Designing a minibinder against Wag31

The target is the cell wall synthesis protein Wag31 from Nonomuraea, or possibly one domain of it.

Target sequence: MNRFPRVMGMRSGYDPAEVDALIERIESTLGRGSHTMQPVTADEVRGATFRARRGGYQETAVDFALEAFVVALETQAKRPIRLALAEPTGEMLREEWFETQAARVERVAFRTGRMGTGYNEDEVDAFLDRIVATLRGTTDYPLTAKEVREAAFSTVLLRSGYLIADVDAFLADIAEVLDQRH

Starting binder: SNMTLAELEKKARKLKRKVFQYFNKYIENLGSGEGEKAWAEFLKYVAQYKVTKAQIEEKKRQQ

Predicted complex (target, then binder):
């Protein structure tokens, strides 16, 4: 069974055997029951490379999956925010840290609630776009930590919306990130 | 054909969030039929994202 779609024709993709082996290790690390496999870290996944193979896995699908696996591994590792927020020693390091946070906002995925119990997705998505622009310095009207903490969204009645608890927890975390811009 | 570059870029961002939404559902349901369904949805949205990104690149070449 193929974990990912294969490229068509004579094109090259990632070697399926190498991809499958890494993902098996990642899934074992995220699951509970592998006693003999050495855990894989998010950094090992970020650094992973694969041989090119004609008819291999589509790179886009694999890259998305690995990016999502990195997020899952970092969450499981329980990295303290205080350690991750160590003050940069130069403006370049600070810009890299803010870009890391912007990428995290772009990747965020909220669970959806039952009808009538969640935030309007379009409103939240628009606000997240403003957060990304703030973190990247690409807006004339950057959001403050206070504005993020005070964000309000309508709830939806006739469709599912983003789970309120997930959105609120994430935005509280982002407000703390914005407090660290100085 | 009728979407602006800005509308396509917004669609791409929403599709990317869908990709991660279904990936998280897959992780929460490893080893089950619900997990297999979530993986199929993940791949579907990855494919839609690729198409949308290609449309964005085409729009940029026309400008």
């Amino acid at each position: 069974m193929n974990r990912f779609p294969r490229v068509m024709g004579m094109r090259s993709g990632y070697d399926p055997a190498e991809v499958d082996a890494l993902i098996e290790r990642i899934e074992s690390t995220l699951g509970r029951g592998s006693h003999t496999m050495q855990p894989v870290t998010a950094d090992e996944v970020r650094g992973a490379t694969f041989r090119a193979r004609r008819g291999g896995y589509q790179e886009t699908a694999v890259d998305f999956a690995l990016e999502a696996f990195v997020v899952a591994l970092e969450t499981q590792a329980k990295r303290p925010i205080r350690l991750a927020l160590a003050e940069p020693t130069g403006e370049m390091l600070r810009e890299e840290w803010f870009e890391t946070q912007a990428a995290r906002v772009e990747r965020v995925a909220f669970r959806t609630g039952r009808m009538g119990t969640g935030y309007n997705e379009d409103e939240v998505d628009a606000f997240l776009d403003r957060i990304v622009a703030t973190l990247r310095g690409t807006t004339d009207y950057p959001l403050t930590a206070k504005e993020v903490r005070e964000a309000a969204f309508s709830t939806v009645l006739l469709r599912s919306g983003y789970l309120i608890a997930d959105v609120d927890a994430f935005l509280a975390d982002i407000a703390e990130v914005l407090d660290q811009r100085h | 054909s009728n979407m602006t570059l800005a509308e396509l870029e917004k669609k791409a961002r929403k599709l990317k969030r869908k990709v991660f939404q279904y990936f998280n559902k897959y992780i929460e349901n490893l080893g089950s039929g619900e997990g297999e369904k979530a993986w199929a949805e993940f791949l579907k949205y990855v494919a839609q994202y690729k198409v949308t990104k290609a449309q964005i690149e085409e729009k940029k070449r026309q400008q």

All the structures and binding effects described here come from computation, and none has been measured.

The first mutant, p.Phe42Asp, is predicted to be strongly deleterious. In the starting binder, Phe42 on helix 2 rests against the target's Phe64 and Ala65. With aspartate there, no reliable complex emerges, probably because a short, charged side chain is costly to bury against a nonpolar surface. The starting binder remains the parent, the best design so far and the one that receives the next swap.

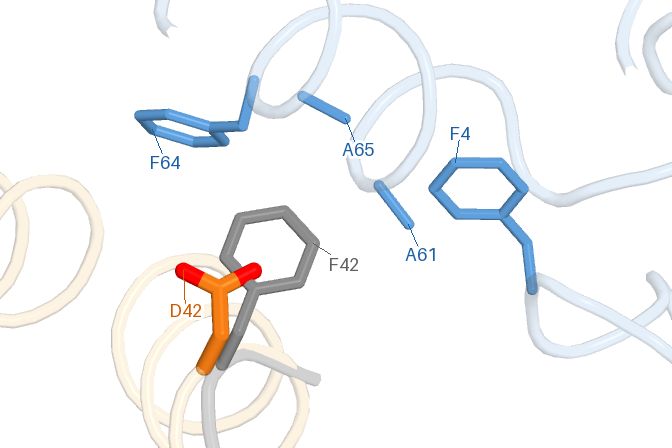
The p.Phe42Asp swap, with the old side chain in gray, the new one in orange, and target residues Phe4, Ala61, Phe64 and Ala65 in blue. Here and below, any dashes link polar atoms that lie close in one sampled model; a bond that most other predictions lack is treated as absent in the text.

The pair p.Tyr26Pro/p.Trp39Tyr is also predicted to be strongly deleterious. The parent's Tyr26, on helix 1, hydrogen bonds to target Glu27, while Trp39, on helix 2, lies against target Arg3 and Phe4 and bonds to the Arg3 backbone. The mutant cannot be placed with confidence. Proline may distort the helix, and tyrosine may not reproduce the indole's fit, but their effects cannot be separated.

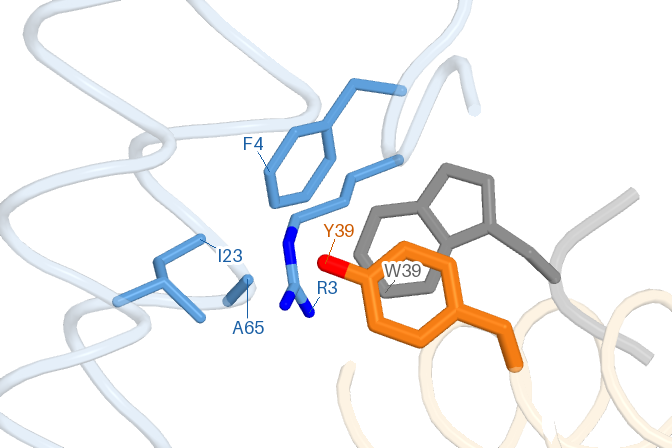
The p.Trp39Tyr swap near target Arg3, Phe4, Ile23 and Ala65.

For p.Gln21Arg/p.Leu43Phe, the prediction is deleterious. Binder Gln21, on helix 1, only grazes target Ala109, Phe110 and Thr112, and Leu43, on helix 2, touches target Pro5. Added bulk or charge could be responsible, but the modelled complex is too uncertain to say.

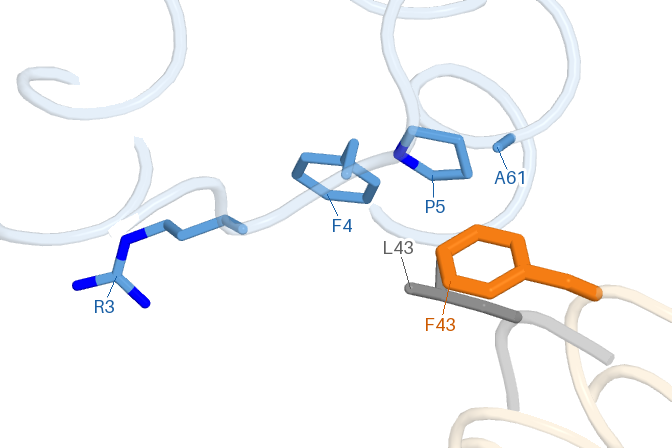
The p.Leu43Phe swap beside target Arg3, Phe4 and Pro5.

On its own, p.Arg17Leu is predicted to be deleterious. Arg17 reaches from helix 1 to touch target Leu128 and form a salt bridge with Asp129, whereas leucine merely brushes target Glu106. This acidic patch seems to prefer a long, positively charged side chain.

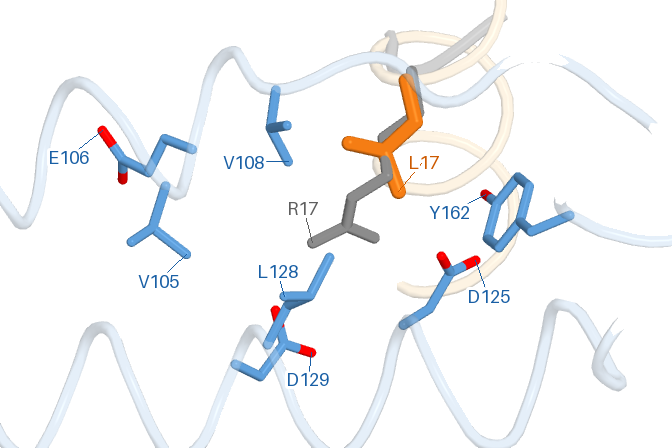
The p.Arg17Leu swap among target Glu106, Asp125, Leu128 and Asp129.

Combining p.Lys16Phe/p.Trp39Leu is predicted to be strongly deleterious. The parent's Lys16 leans from helix 1 onto target Phe64, and the mutant has no dependable placement. Leucine cannot supply the hydrogen bond that Trp39 gives to target Arg3. Both mutants lacking this tryptophan fare badly, which hints that it matters, though each carries another swap.

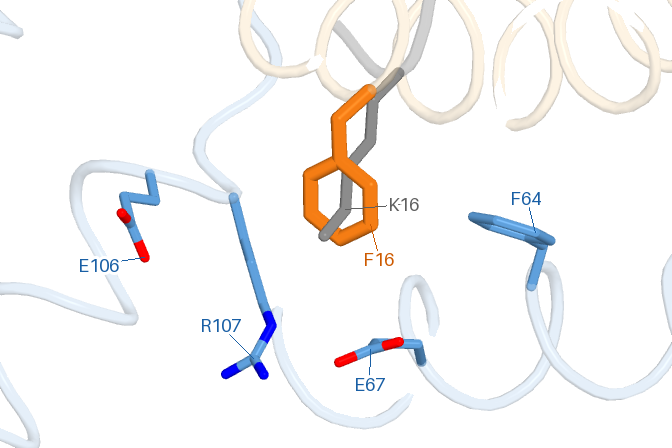
The p.Lys16Phe swap with target Phe64, Glu67, Glu106 and Arg107.

The mutant p.Arg13Tyr/p.Tyr49Thr is predicted to be neutral. On helix 1, Tyr13 gives up arginine's salt bridge to target Asp129 but still touches that residue and adds Glu106. On helix 2, Thr49 keeps tyrosine's contact with target Phe64. Elsewhere, binder Asn24 gains a hydrogen bond to the backbone of target Ala109, while binder Arg17 loses its salt bridge and Val19 and Phe20 leave Phe64. The changes may offset one another, and the parent is unchanged.

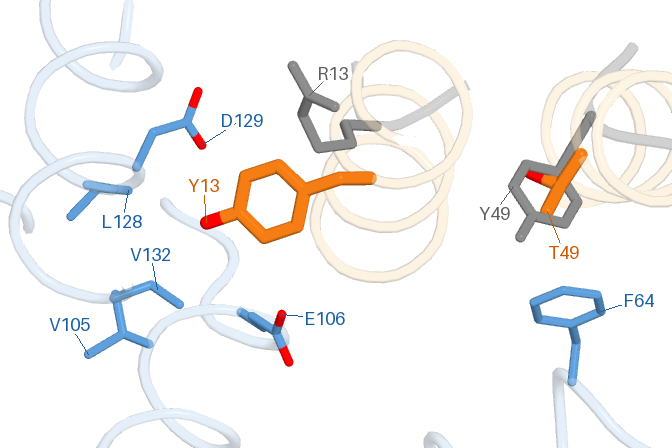
The p.Arg13Tyr/p.Tyr49Thr swaps with target Phe64, Glu106 and Asp129.

Next, p.Lys16Arg/p.Phe20Tyr is predicted to be strongly beneficial. On helix 1, Phe20 touched target Phe64, Glu67, Ala68 and Arg107, and Tyr20 retains only Ala68. Arg16 leaves Phe64 and sits near the like charge of target Arg107. These local contacts do not explain the gain. It may come from a shift across the interface: binder Tyr26 now lies against target Glu27 and Phe69, and Trp39 also reaches Phe69, although binder Phe23, Leu43 and Val46 lose some packing. Both swaps go into the new parent.

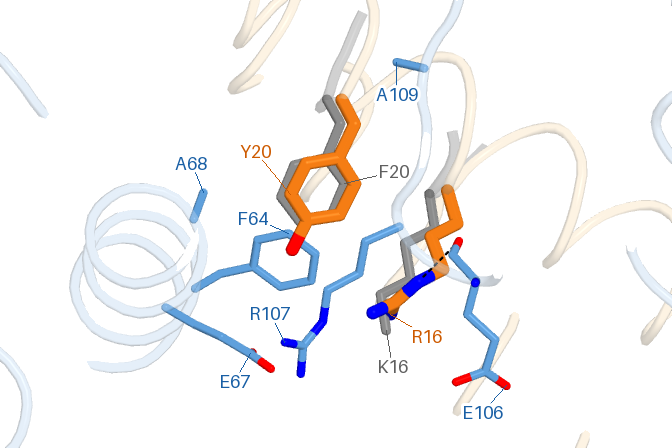
The p.Lys16Arg/p.Phe20Tyr swaps with target Phe64, Ala68, Glu106 and Arg107.

Against this parent, p.Ile27Thr is predicted to be neutral and is not kept. Ile27, on helix 1, contacts target Phe69, while the smaller, more polar threonine only skims target Leu30. That particular contact with Phe69 appears dispensable.

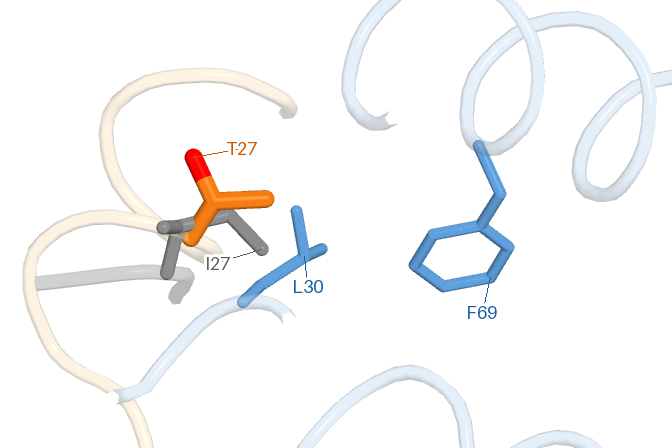
The p.Ile27Thr swap beside target Leu30 and Phe69.

With p.Lys14Asp/p.Tyr26Asn, the predicted effect is strongly deleterious. The parent's Lys14, on helix 1, forms a salt bridge with target Asp122, and Tyr26 engages target Glu27 and Phe69. No trustworthy arrangement is found for the mutant. Aspartate could turn attraction into repulsion, and asparagine lacks the ring's broad surface, so either swap or both may be responsible.

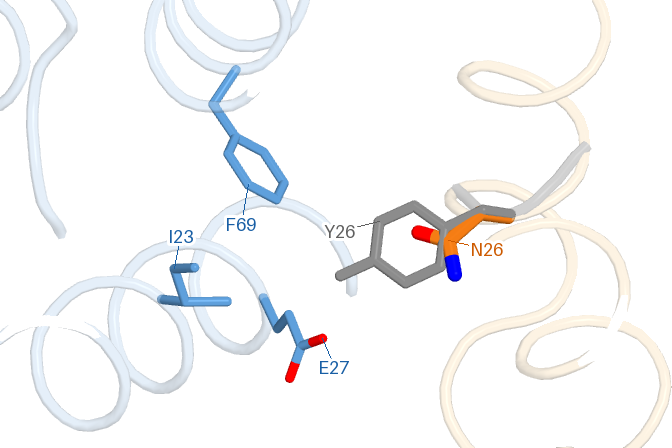
The p.Tyr26Asn swap, overlaid on the parent's pose, with target Ile23, Glu27 and Phe69.

The swap p.Ile27Pro is predicted to be strongly deleterious, leaving no convincing complex. Since threonine gave up the contact with target Phe69 at no clear cost, the likely problem is the backbone. Proline lacks the amide hydrogen that helical bonding needs and may deform helix 1.

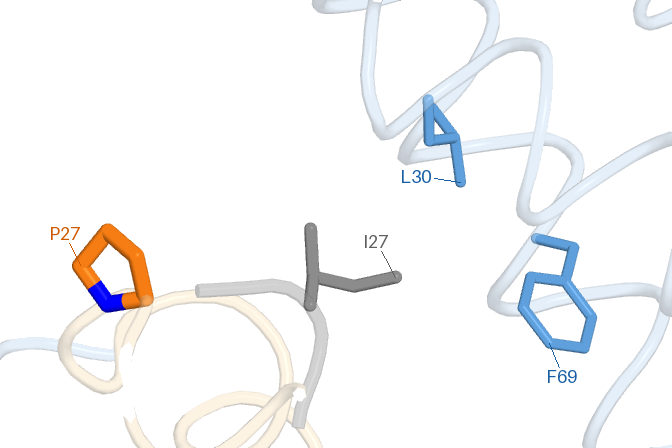
The p.Ile27Pro swap, overlaid on the parent's pose, with target Leu30 and Phe69.

The prediction for p.Asn24Asp is beneficial. Both side chains, on helix 1, scarcely reach target Ala109, so direct contact offers no explanation. Farther along, binder Lys10 gains a salt bridge with target Asp122, and Arg16 moves from the like charge of target Arg107 onto Glu106, while binder Arg17 lets go of Leu128 and Asp129. A better overall arrangement of charges may be the cause. Asp24 is carried forward.

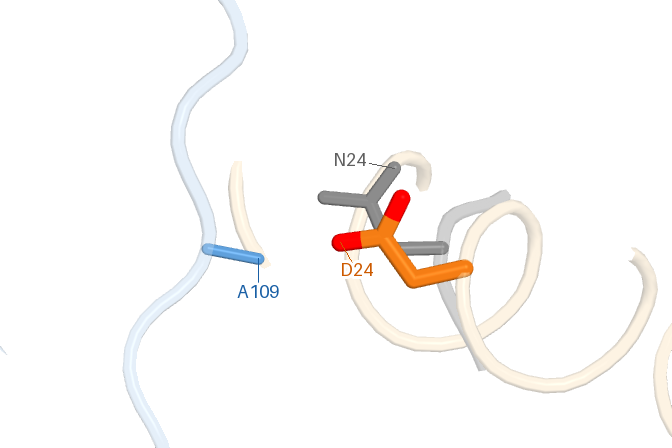
The p.Asn24Asp swap beside target Ala109.

In that background, p.Tyr20Leu is predicted to be deleterious. The parent's Tyr20 now rests on target Phe64 and Arg107 and hydrogen bonds to Arg107. Leucine touches Glu106 and Arg107, missing both Phe64 and the bond. Binder Arg16 and Arg17 also lose hydrogen bonds to the backbone of target Glu106, and a new salt bridge from Asp24 to Arg107 apparently cannot compensate.

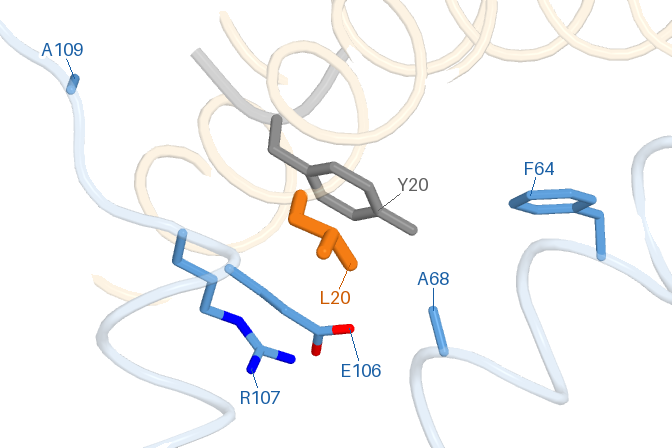
The p.Tyr20Leu swap with target Phe64, Glu106 and Arg107.

At the same position, p.Tyr20Phe is predicted to be deleterious too. Phenylalanine stays against target Arg107 but lacks the hydrogen bond and the Phe64 contact, and binder Arg17 again loses its backbone bond. This swap removes only the hydroxyl, suggesting that the group helps, perhaps by positioning the ring.

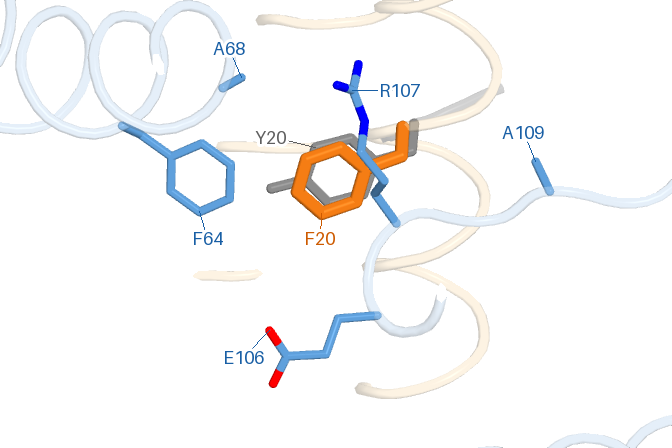
The p.Tyr20Phe swap with target Phe64, Ala68 and Arg107.

Together, p.Arg16Lys/p.Tyr20Phe are predicted to be strongly deleterious. Lys16 hardly reaches target Glu106, where arginine packed and bonded to the backbone, and Phe20 sits on target Ala68 and Arg107. Binder Arg17 recovers its salt bridge to Asp129, but binder Tyr26, Leu30 and Phe42 lose nonpolar contacts. The drop exceeds that of p.Tyr20Phe alone, so arginine at position 16 probably offers more than its charge.

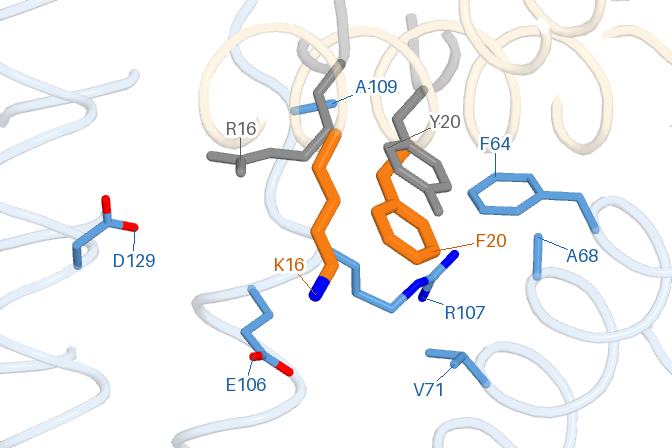
The p.Arg16Lys/p.Tyr20Phe swaps with target Phe64, Ala68, Glu106 and Arg107.

For p.Tyr20Phe/p.Leu30Ser, the prediction is again strongly deleterious. The binder's Leu30, in a loop, nestles against target Glu27 and the target's own Leu30, while serine meets target Arg32 instead. Phe20 packs broadly and binder Arg16 gains a salt bridge to target Glu67, yet Tyr26 and Trp39 both leave target Phe69. Comparison with p.Tyr20Phe alone suggests that the loop leucine helps seat this end of the binder.

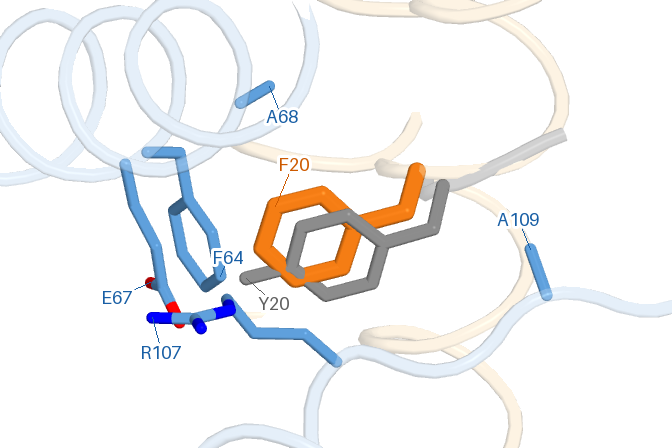
The p.Tyr20Phe swap with target Phe64, Glu67, Ala68 and Arg107.

The mutant p.Val19Trp is predicted to be deleterious. Either residue touches target Phe64 from helix 1, but with tryptophan, binder Tyr20 and Phe42 lose hold of that ring and Arg16 stops packing against target Glu106. The large indole may crowd out its neighbours. The parent stays as it is.

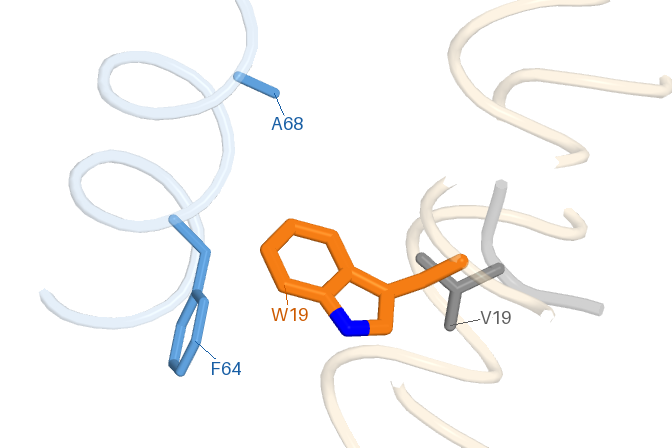
The p.Val19Trp swap beside target Phe64 and Ala68.

The pair p.Val19Ala/p.Lys50Leu is predicted to be beneficial, and both swaps are kept. Ala19 still touches target Phe64. On helix 2, Lys50 contacted target Thr60 and Phe64 and hydrogen bonded to Thr60, whereas leucine simply rests on Thr60. Binder Asp24 gains a salt bridge with target Arg107. Tyr20 adds target Ala68 but loses its hydrogen bond, so that bond seems not to be essential, and Arg17 loses its bond to target Glu106. Less crowding around Phe64 might explain the gain, though neither swap can be credited alone.

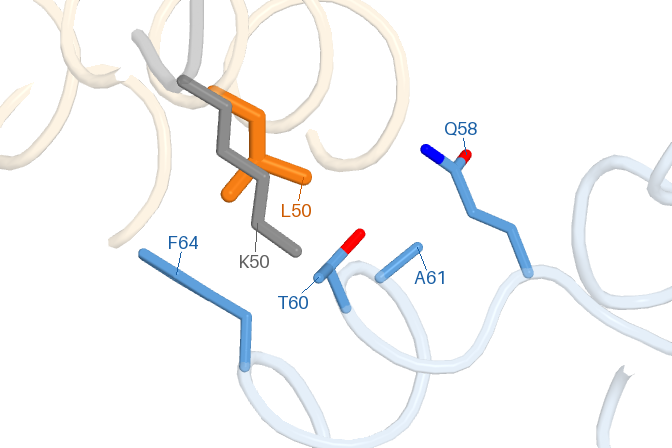
The p.Lys50Leu swap with target Gln58, Thr60, Ala61 and Phe64.

The best design overall carries p.Lys16Arg/p.Val19Ala/p.Phe20Tyr/p.Asn24Asp/p.Lys50Leu. Relative to the start, this set is predicted to be strongly beneficial, and the interface is modelled with confidence.

Final binder: SNMTLAELEKKARKLRRKAYQYFDKYIENLGSGEGEKAWAEFLKYVAQYLVTKAQIEEKKRQQ

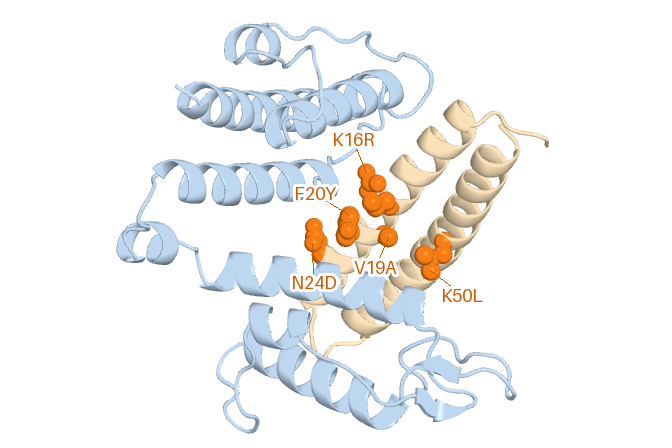
The final complex, with the target in pale blue, the binder in pale orange, and side chains that differ from the start as orange spheres.

The predictions favor a binder that covers the target's Phe64, Ala65, Ala68 and Phe69 with nonpolar and aromatic side chains. Binder Phe42 and Tyr20 have the most direct support, with tyrosine preferred over phenylalanine or leucine at position 20. Phe23 and Val46 share this surface but are untested. Evidence from paired swaps supports keeping the binder's Tyr26, Trp39 and loop Leu30, and combining a small residue at 19 with leucine at 50.

Beside that surface, the predictions favor complementary charges: binder Lys10 and Lys14 facing target Asp122, Arg13 and Arg17 facing Asp129 and Asp125, and Asp24 facing Arg107. Arginine is preferred to leucine at 17 and apparently to lysine at 16, while positions 13, 27 and 49 look more tolerant. The changes to avoid are aspartate at 42, tryptophan's bulk at 19, and proline in helix 1.